Mutating a minibinder against an actinomycete cupin

The target was a cupin from Actinomycetes: MSTVTRADAPVFERDGTTIHSLAVPSRGSKELAVWSLEFAPGARSPEHSVDREEVFVVQAGRLLVTIDGVEHAAGPGDALIVPVDTMFWLANGSDTAAAQATVCTSAGIQGTLGGTVISPPWAQ

The starting design was an 82-residue minibinder: MSKELRKLWIRLGAEVFNEELAEYEKRKGKLSPKSRKMAVLNHNWLAAELMDKAKEVTDPKIIRALWREVMKEVLRQVERNQ

Backbone model:
Amino acid sequence: MSTVTRADAPVFERDGTTIHSLAVPSRGSKELAVWSLEFAPGARSPEHSVDREEVFVVQAGRLLVTIDGVEHAAGPGDALIVPVDTMFWLANGSDTAAAQATVCTSAGIQGTLGGTVISPPWAQ
Amino acid sequence: MSKELRKLWIRLGAEVFNEELAEYEKRKGKLSPKSRKMAVLNHNWLAAELMDKAKEVTDPKIIRALWREVMKEVLRQVERNQ
């Protein structure tokens, strides 16, 4: 059993998105990968798919997930579930406030973006 | 992006990665195996984003400049995460 701290977490920032690795294999998890995700106002992810189910538990603000042109919204305390091999993108639903979520998925998750398979660095 | 253009992008990306990493290591010392693995993972992530956005850029000078911007970010993140 171990504690991982946010203060020592690897951090990944790009285009208004900030990710802190929390419980990931390099920090001692075996089966799961957990990270925090923050979107600045107006930020969104690229469209991609994942080969493992991802759950987004919203901690603050408004998170949007768009699948097949249909937008799904979640606020604090809500969860969004993205199935495997499903194209989606995330967005901050606010122009004025950050959105924050905890992301839970399987260790070893890979994404596909623009036809390229990637291993997310924050999930290692 | 056509198959031939994709091959050009990938080849130039690998070249710039190796050049910029070598120049970085001359200034800052060799990366540990852990940091080098993280550089590769960051590169693959940012490369996928770049190639998705770049559409049909064909000029090798422009392609190399875009890859150099990717490498600036790759190395910044390596330094940040030690």
């Amino acid at each position: 059993m171990s504690t991982v701290t946010r203060a020592d977490a690897p951090v990944f920032e790009r285009d208004g998105t900030t990710i802190h690795s929390l419980a990931v294999p390099s920090r001692g998890s075996k089966e799961l990968a957990v990270w925090s995700l923050e979107f600045a106002p107006g930020a969104r992810s690229p469209e991609h798919s994942v080969d493992r189910e991802e759950v987004f538990v919203v901690q603050a603000g408004r998170l949007l997930v768009t699948i097949d042109g249909v937008e799904h919204a979640a606020g604090p305390g809500d969860a969004l579930i993205v199935p495997v091999d499903t194209m989606f993108w995330l967005a901050n639903g606010s122009d004025t406030a950050a959105a924050q979520a905890t992301v839970c998925t399987s260790a070893g998750i890979q994404g596909t973006l623009g036809g390229t398979v990637i291993s997310p660095p924050w999930a290692q | 992006m056509s198959k031939e253009l994709r091959k050009l992008w990938i080849r130039l990306g690998a070249e710039v990665f190796n050049e910029e990493l070598a120049e970085y290591e001359k200034r800052k010392g060799k990366l540990s195996p852990k940091s080098r693995k993280m550089a590769v993972l960051n590169h693959n992530w940012l490369a996928a984003e770049l190639m998705d956005k770049a559409k049909e850029v064909t000029d090798p000078k422009i392609i190399r400049a875009l890859w150099r911007e990717v490498m600036k970010e790759v190395l910044r993140q390596v330094e940040r995460n030690q």

Every structure and binding outcome described here was computed, not measured.

The first trial, Met38Gly/Leu41Phe/Glu49Asp, changed the binder's second helix. Met38 lay against target Phe12 and Pro121, Leu41 against target Pro121 and Gln124, and Glu49 formed a salt bridge with target Arg14. The substitutions sharply reduced predicted affinity, and the starting design remained the running best. The variant could not be placed reliably on the target. Glycine may have loosened the helix, or the shorter aspartate may have strained the salt bridge, but the effects could not be separated.

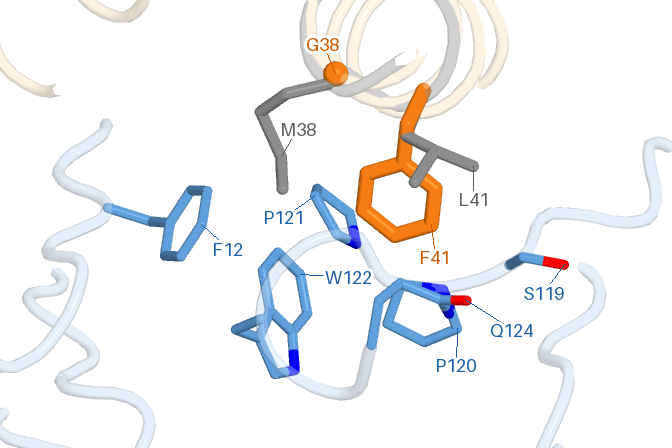
Leu41Phe and Met38Gly are laid onto the earlier design's pose, with old side chains gray, new ones orange, and target residues, including Phe12, Pro121 and Gln124, blue. Here and below, any dashes link polar atoms that lie close in one sampled model; the description keeps to bonds found in a majority of the models.

The second trial was Ala48Tyr/Gln77Asn/Arg80Asn. Ala48, in the second helix, touched target Leu113 and Thr116. In the third helix, Gln77 hydrogen-bonded to the backbone of target Glu13, and Arg80 paired with that glutamate's charge. Checked in silico, this looked like a major downgrade. No dependable pose emerged, perhaps because tyrosine needed more room or the asparagines lacked reach.

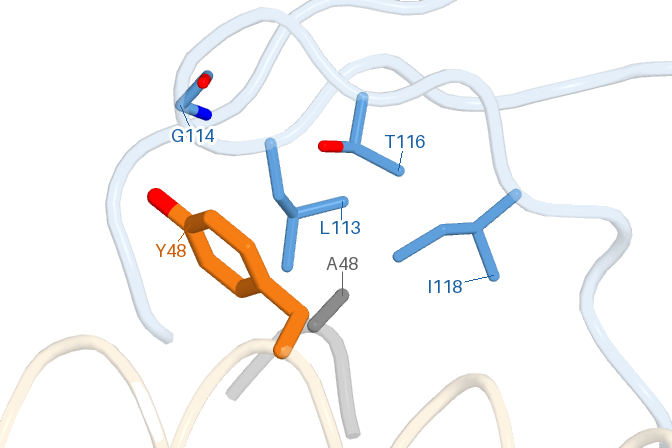
Ala48Tyr is shown with target Leu113, Gly114, Thr116 and Ile118.

Ala48Val then changed only the alanine facing target Leu113 and Thr116. Its predicted affinity trailed that of the running best by a wide margin. Valine kept both neighbors and reached target Ile118. Other contacts appeared too, but binder Asp52 left target Leu113 and Gly114, and binder Glu49 left target Pro46. A branched side chain, also less suited to a helix, probably shifted how this stretch sat.

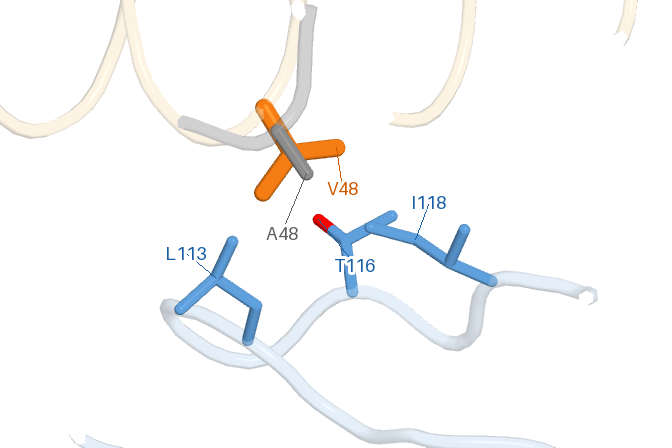
Ala48Val appears beside target Leu113, Thr116 and Ile118.

Arg76Thr/Gln77Ile/Arg80Trp replaced three third-helix residues around target Glu13: Arg76 grazed it, Gln77 bonded to its backbone, and Arg80 formed a salt bridge with it. The substitutions were roughly neutral for predicted affinity and were not kept. Thr76 made no lasting contact, Ile77 met target Phe12, and Trp80 lay against target Glu13. This packing, with a new salt bridge from binder Glu73 to target Arg14, may have offset the lost polar bonds.

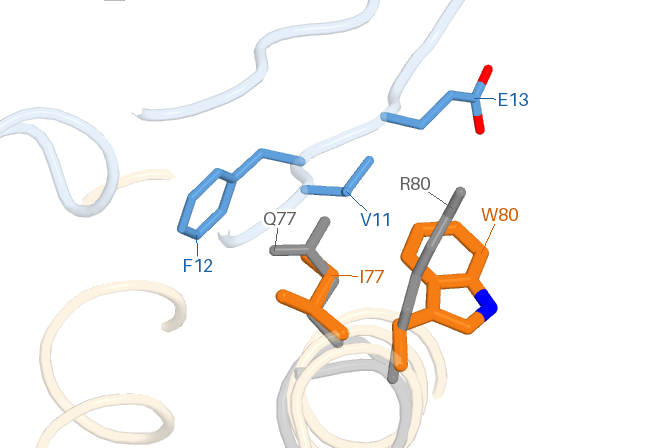
Arg80Trp and Gln77Ile are drawn with target Val11, Phe12 and Glu13.

Next came Met38Tyr/Leu41Ile/Arg80Tyr. Met38 and Leu41 both rested on target Pro121, while Arg80 engaged target Val11 and Glu13. In silico, the combination looked like a steep downgrade. Without a trustworthy pose, there were no contacts to explain it, although tyrosine could not have preserved the arginine's salt bridge.

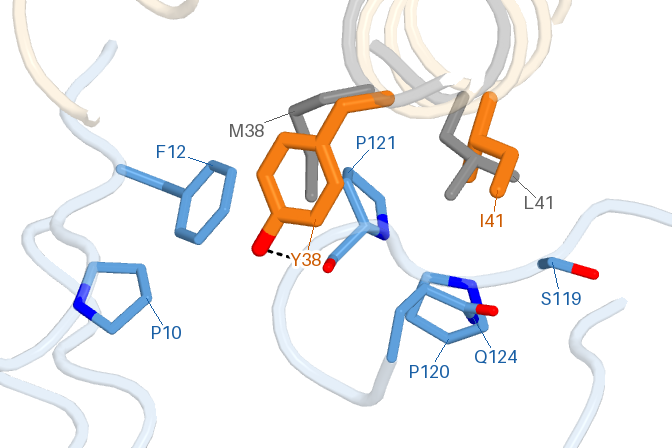
Leu41Ile and Met38Tyr appear among target residues including Phe12, Pro121 and Gln124.

Ala48Lys put a long, charged side chain where alanine met target Leu113 and Thr116. Its computed affinity fell far short of that of the running best. No convincing binding arrangement was found, suggesting that this close, largely nonpolar contact could not accommodate lysine's size or charge.

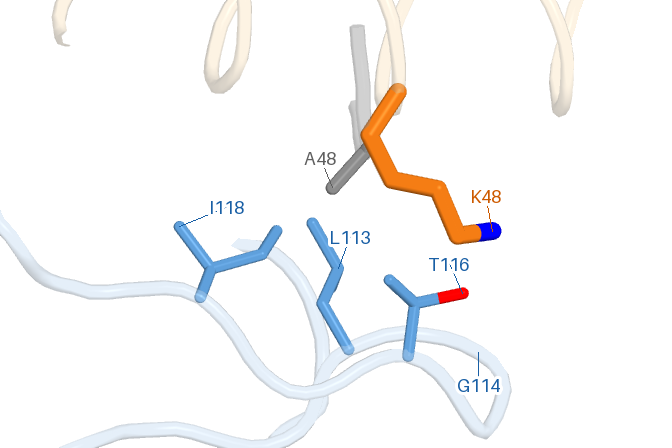
Ala48Lys is shown near target Leu113, Gly114, Thr116 and Ile118.

Asn81Met altered the end of the third helix, where asparagine touched target Pro10 and hydrogen-bonded to the backbone of target Val11. The substitution greatly reduced modelled affinity. Methionine found no stable partner, and binder Gln77 lost its bond to the backbone of target Glu13, meeting target Phe12 instead. The asparagine's amide probably helped hold this end of the helix along the target's strand.

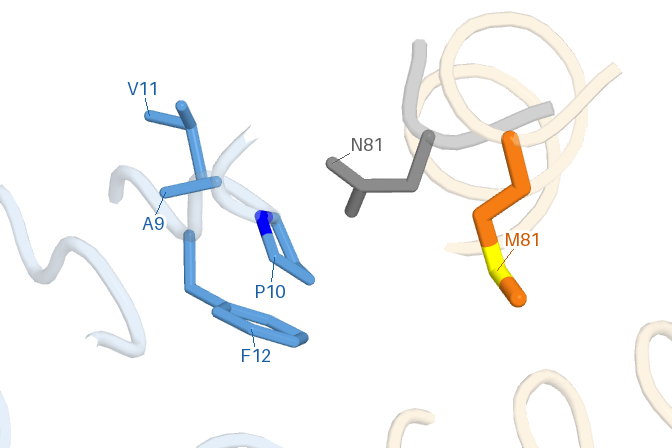
Asn81Met is drawn with target Ala9, Pro10, Val11 and Phe12.

In Asn42Asp/Ala48Gly/Arg76Tyr, the original Asn42 touched target Pro121 from the second helix, Ala48 met target Leu113 and Thr116, and Arg76 brushed target Glu13. The computational check pointed to a large downgrade. The binder's placement became uncertain. A charge beside proline or a flexible glycine within the helix could each have been costly, but neither was tested alone.

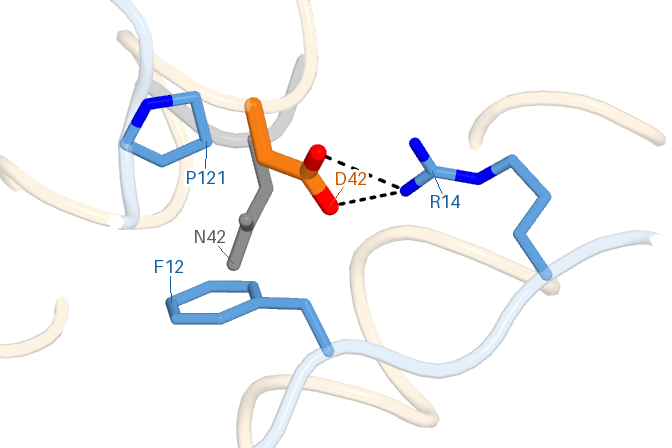
Asn42Asp appears with target Phe12, Arg14 and Pro121.

Arg27Lys/Asp52Glu/Trp67His made one mutation in each helix. Only Asp52 had steady partners, target Leu113 and Gly114. The predicted affinity exceeded that of the running best, and all three mutations were carried forward. Glu52 touched only target Leu113, Lys27 and His67 stayed off the interface, and binder Ala48 gained contact with target Ile118. The second helix may have settled more favorably, though no single mutation could be credited.

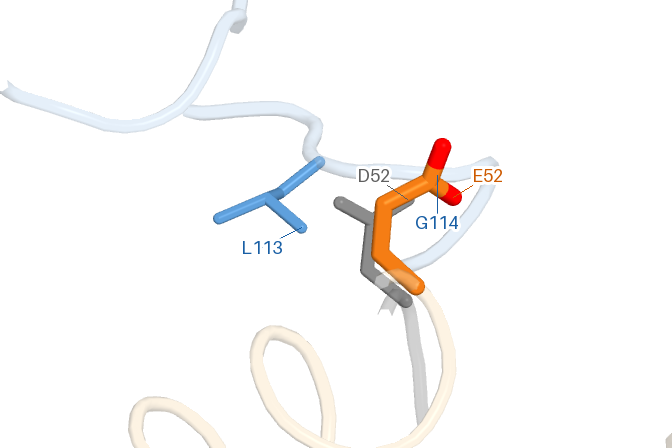
Asp52Glu is shown beside target Leu113 and Gly114.

On this new running best, Lys55Arg exchanged one positive residue for another at a binder loop position with no regular target contact. The substitution reduced predicted affinity. Arginine also stayed clear of the target, so the contacts did not explain the loss.

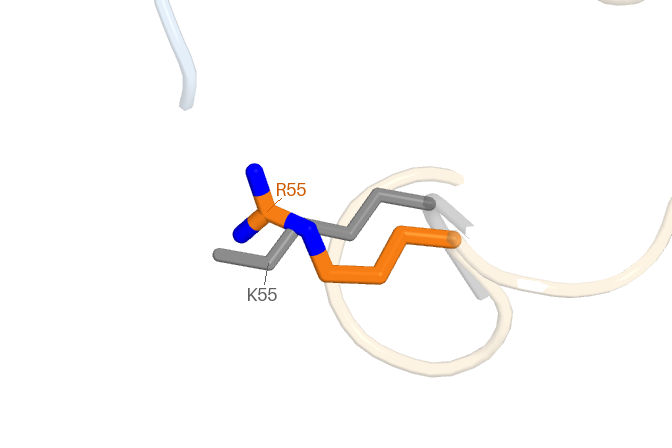
Lys55Arg is shown with no target residue close enough to draw.

Arg80His changed only the arginine that lay against target Val11 and formed a salt bridge with target Glu13. Checked in silico, it looked like a severe downgrade. Histidine retained just the valine contact. Being shorter and mostly uncharged, it probably gave up the salt bridge without the compensation available in the earlier tryptophan-containing variant.

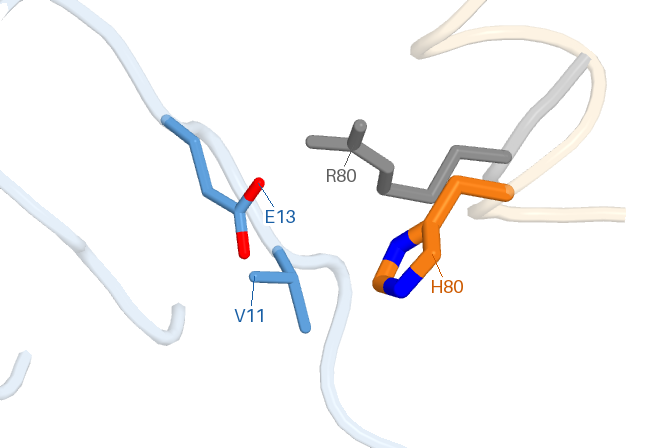
Arg80His appears with target Val11 and Glu13.

Ala14Glu/Leu41Gln/Val57Ile followed. The binder's Ala14, in the first helix, and Val57, in a loop, were off the interface, while Leu41 touched target Pro121 and Gln124. The expected affinity lagged far behind that of the running best. Gln41 kept both neighbors and added a hydrogen bond to target Gln124, but binder Met38 lost target Pro121. The bond may not have repaid the loss of nonpolar surface, or the other mutations, still out of contact, may have disturbed the fold.

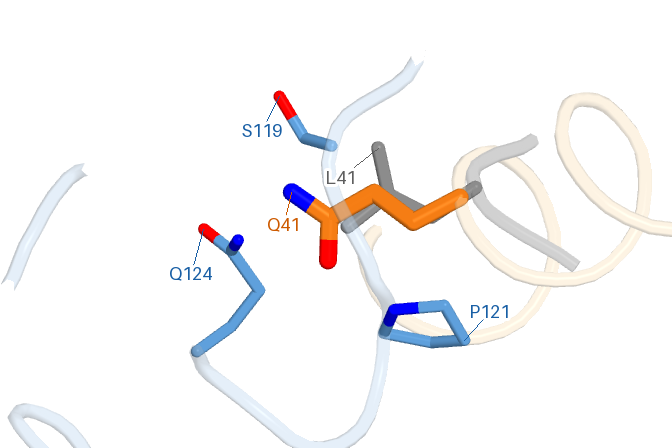
Leu41Gln is drawn with target Ser119, Pro121 and Gln124.

Arg6Glu/Ala48Val/Arg68Glu included two charge reversals. In the running best, Arg6 of the first helix hydrogen-bonded to target Thr116 and the backbone of target Gly114, Ala48 touched target Thr116 and Ile118, and Arg68 had no target partner. The substitutions cut predicted affinity heavily. Glu6 only skimmed target Thr116, Val48 added target Leu113, and Glu68 remained out of contact. Valine had already been unfavorable alone, and losing the arginine's bonds may have added to the cost.

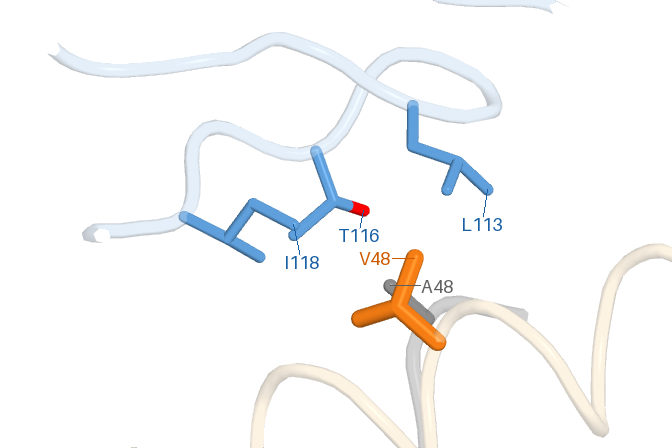
Ala48Val is shown in this variant with target Leu113, Thr116 and Ile118.

Glu20Met replaced a first-helix residue that had no persistent contact with the target. In silico it looked like a wash, and it was not retained. Methionine likewise found no partner, which fitted the flat result, although binder Asn42 picked up target Phe12.

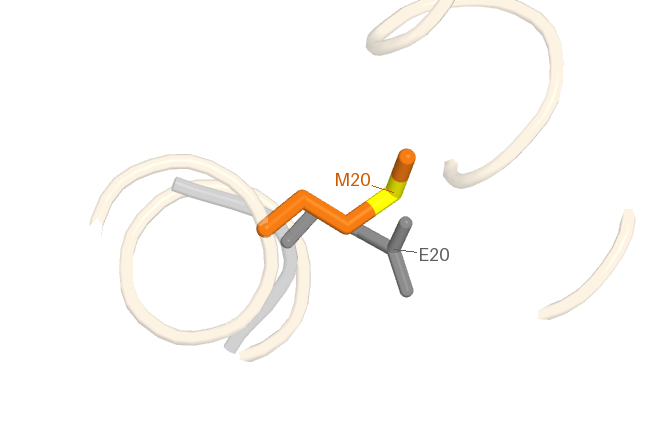
Glu20Met appears with no target residue near enough to include.

Leu46Phe/Ala48Ile/Glu49Val reworked the middle of the second helix. Binder Leu46 leaned on target Arg14, and Ala48 on target Thr116 and Ile118. Glu49 formed its salt bridge with target Arg14 and touched target Pro46 and Leu113. The modelled affinity was far below that of the running best. Phe46 still met the arginine and Ile48 added target Leu113, but Val49 kept only that leucine. The missing salt bridge and extra bulk at position 48 were both plausible causes.

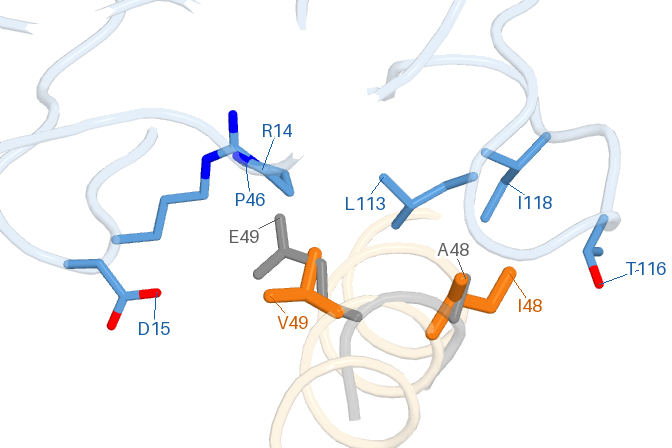
Ala48Ile and Glu49Val are drawn with target Arg14, Asp15, Pro46, Leu113, Thr116 and Ile118.

Met38Val/Gln77Tyr/Asn81Phe replaced the methionine on target Phe12 and Pro121, along with the amides bonded to the target backbone at Glu13 and Val11. The substitutions strongly reduced computed affinity. Both new rings reached target Phe12, and Tyr77 kept its backbone bond. However, Phe81 made no such bond, Val38 lost touch with the target, and binder Arg80 lost its salt bridge. Aromatic packing and a new bridge from binder Glu73 to target Arg14 apparently could not compensate.

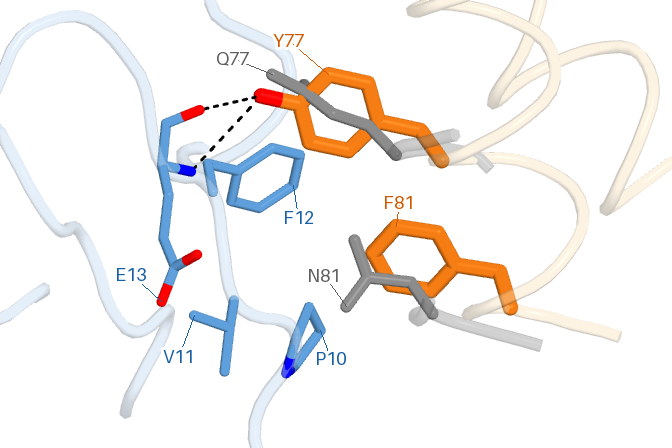
Asn81Phe and Gln77Tyr appear beside target Pro10, Val11, Phe12 and Glu13.

Arg6Glu/Leu41Ala/Ala48Gln changed the arginine bonded to target Gly114 and Thr116, the leucine on target Pro121 and Gln124, and the alanine on target Thr116 and Ile118. Checked computationally, it looked like a substantial downgrade. Gln48 hydrogen-bonded to target Thr116 and the backbone of target Leu113, but Glu6 lost the arginine's bonds, Ala41 kept only the proline, and binder Met38 slipped off that proline. The new bonds seemingly counted for less than the interactions given up.

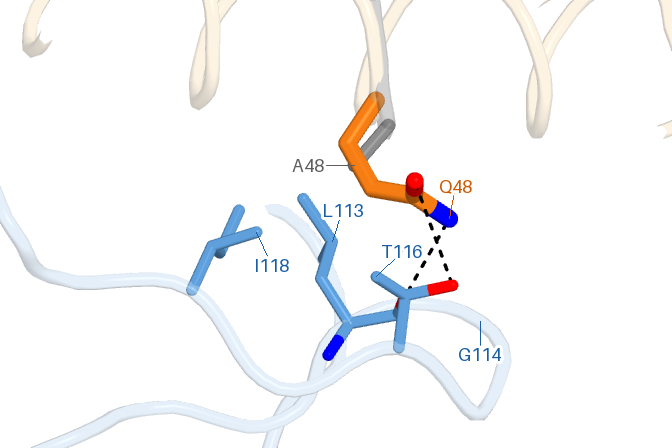
Ala48Gln is shown with target Leu113, Gly114, Thr116 and Ile118.

Asn42Val put a nonpolar side chain of similar size where asparagine touched target Pro121. Its predicted affinity surpassed that of the running best, and the mutation was kept. Val42 contacted both Phe12 and Pro121 of the target, and binder Trp45 also gained the phenylalanine, while binder Met38 gave up the proline. Valine probably suited these hydrophobic rings better than an amide, which is costly to remove from water without a bonding partner.

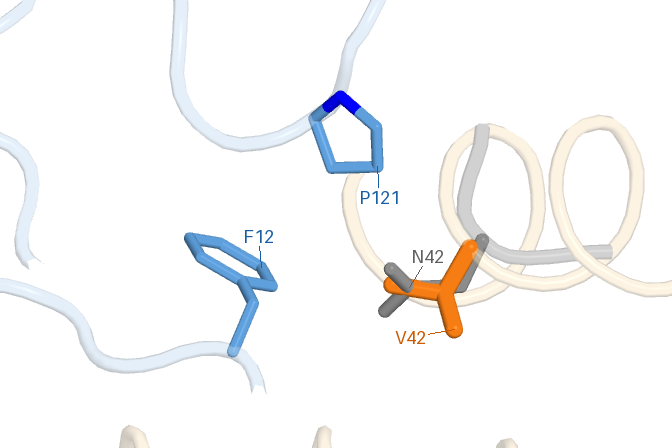
Asn42Val is drawn with target Phe12 and Pro121.

Ala22Glu added a negative charge to the updated running best at a first-helix position off the interface. The substitution was about neutral for predicted affinity and was not adopted. Glutamate made no sustained target contact either, which probably accounted for the lack of effect.

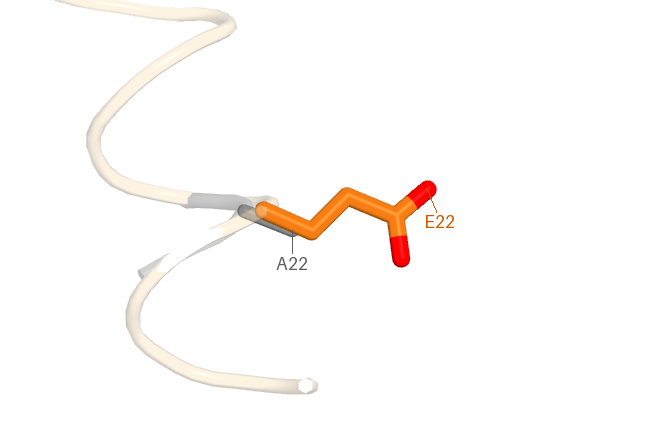
Ala22Glu is shown with no target residue within drawing range.

The best design overall carried Arg27Lys/Asn42Val/Asp52Glu/Trp67His and was predicted to bind far better than the start. Its sequence was: MSKELRKLWIRLGAEVFNEELAEYEKKKGKLSPKSRKMAVLVHNWLAAELMEKAKEVTDPKIIRALHREVMKEVLRQVERNQ

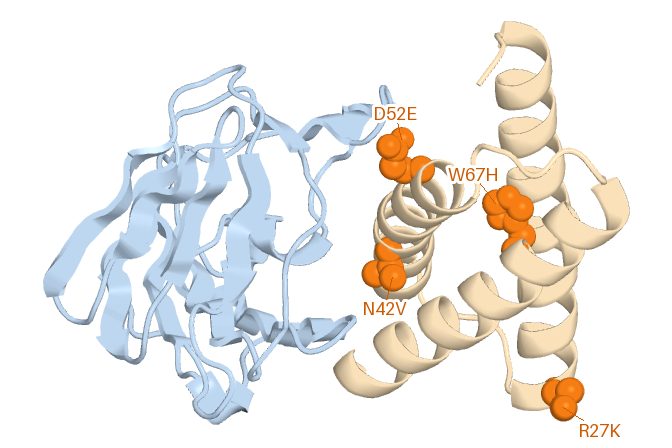
The final complex has the target in pale blue and the binder in pale orange, with side chains that differ from the start as orange spheres.

In the confidently modelled final interface, the second helix carried most of the contact. The predictions favored nonpolar side chains around target Phe12 and Pro121, supplied by binder Met38, Leu41, Val42 and Trp45, with the clearest evidence for valine at 42. Trp45 also touched target Arg14 and Trp122 but was never varied. Further along, they favored alanine at 48, close against target Thr116 and Ile118. Binder Leu46 and the negative Glu49 engaged target Arg14, the positive Lys53 paired with target Asp15, and Glu52 lay on target Leu113, though none of these was tested alone.

Around that core, the predictions favored polar side chains that reached specific partners: Arg6 for target Gly114 and Thr116, Gln77 and Asn81 for the target's strand backbone, and Arg80 for target Glu13. Single mutations supported Asn81 and Arg80, although positions 77 and 80 tolerated hydrophobic residues in one combination. The predictions argued against enlarging Ala48 and against removing these polar anchors without compensation, even when a replacement appeared to touch more of the target.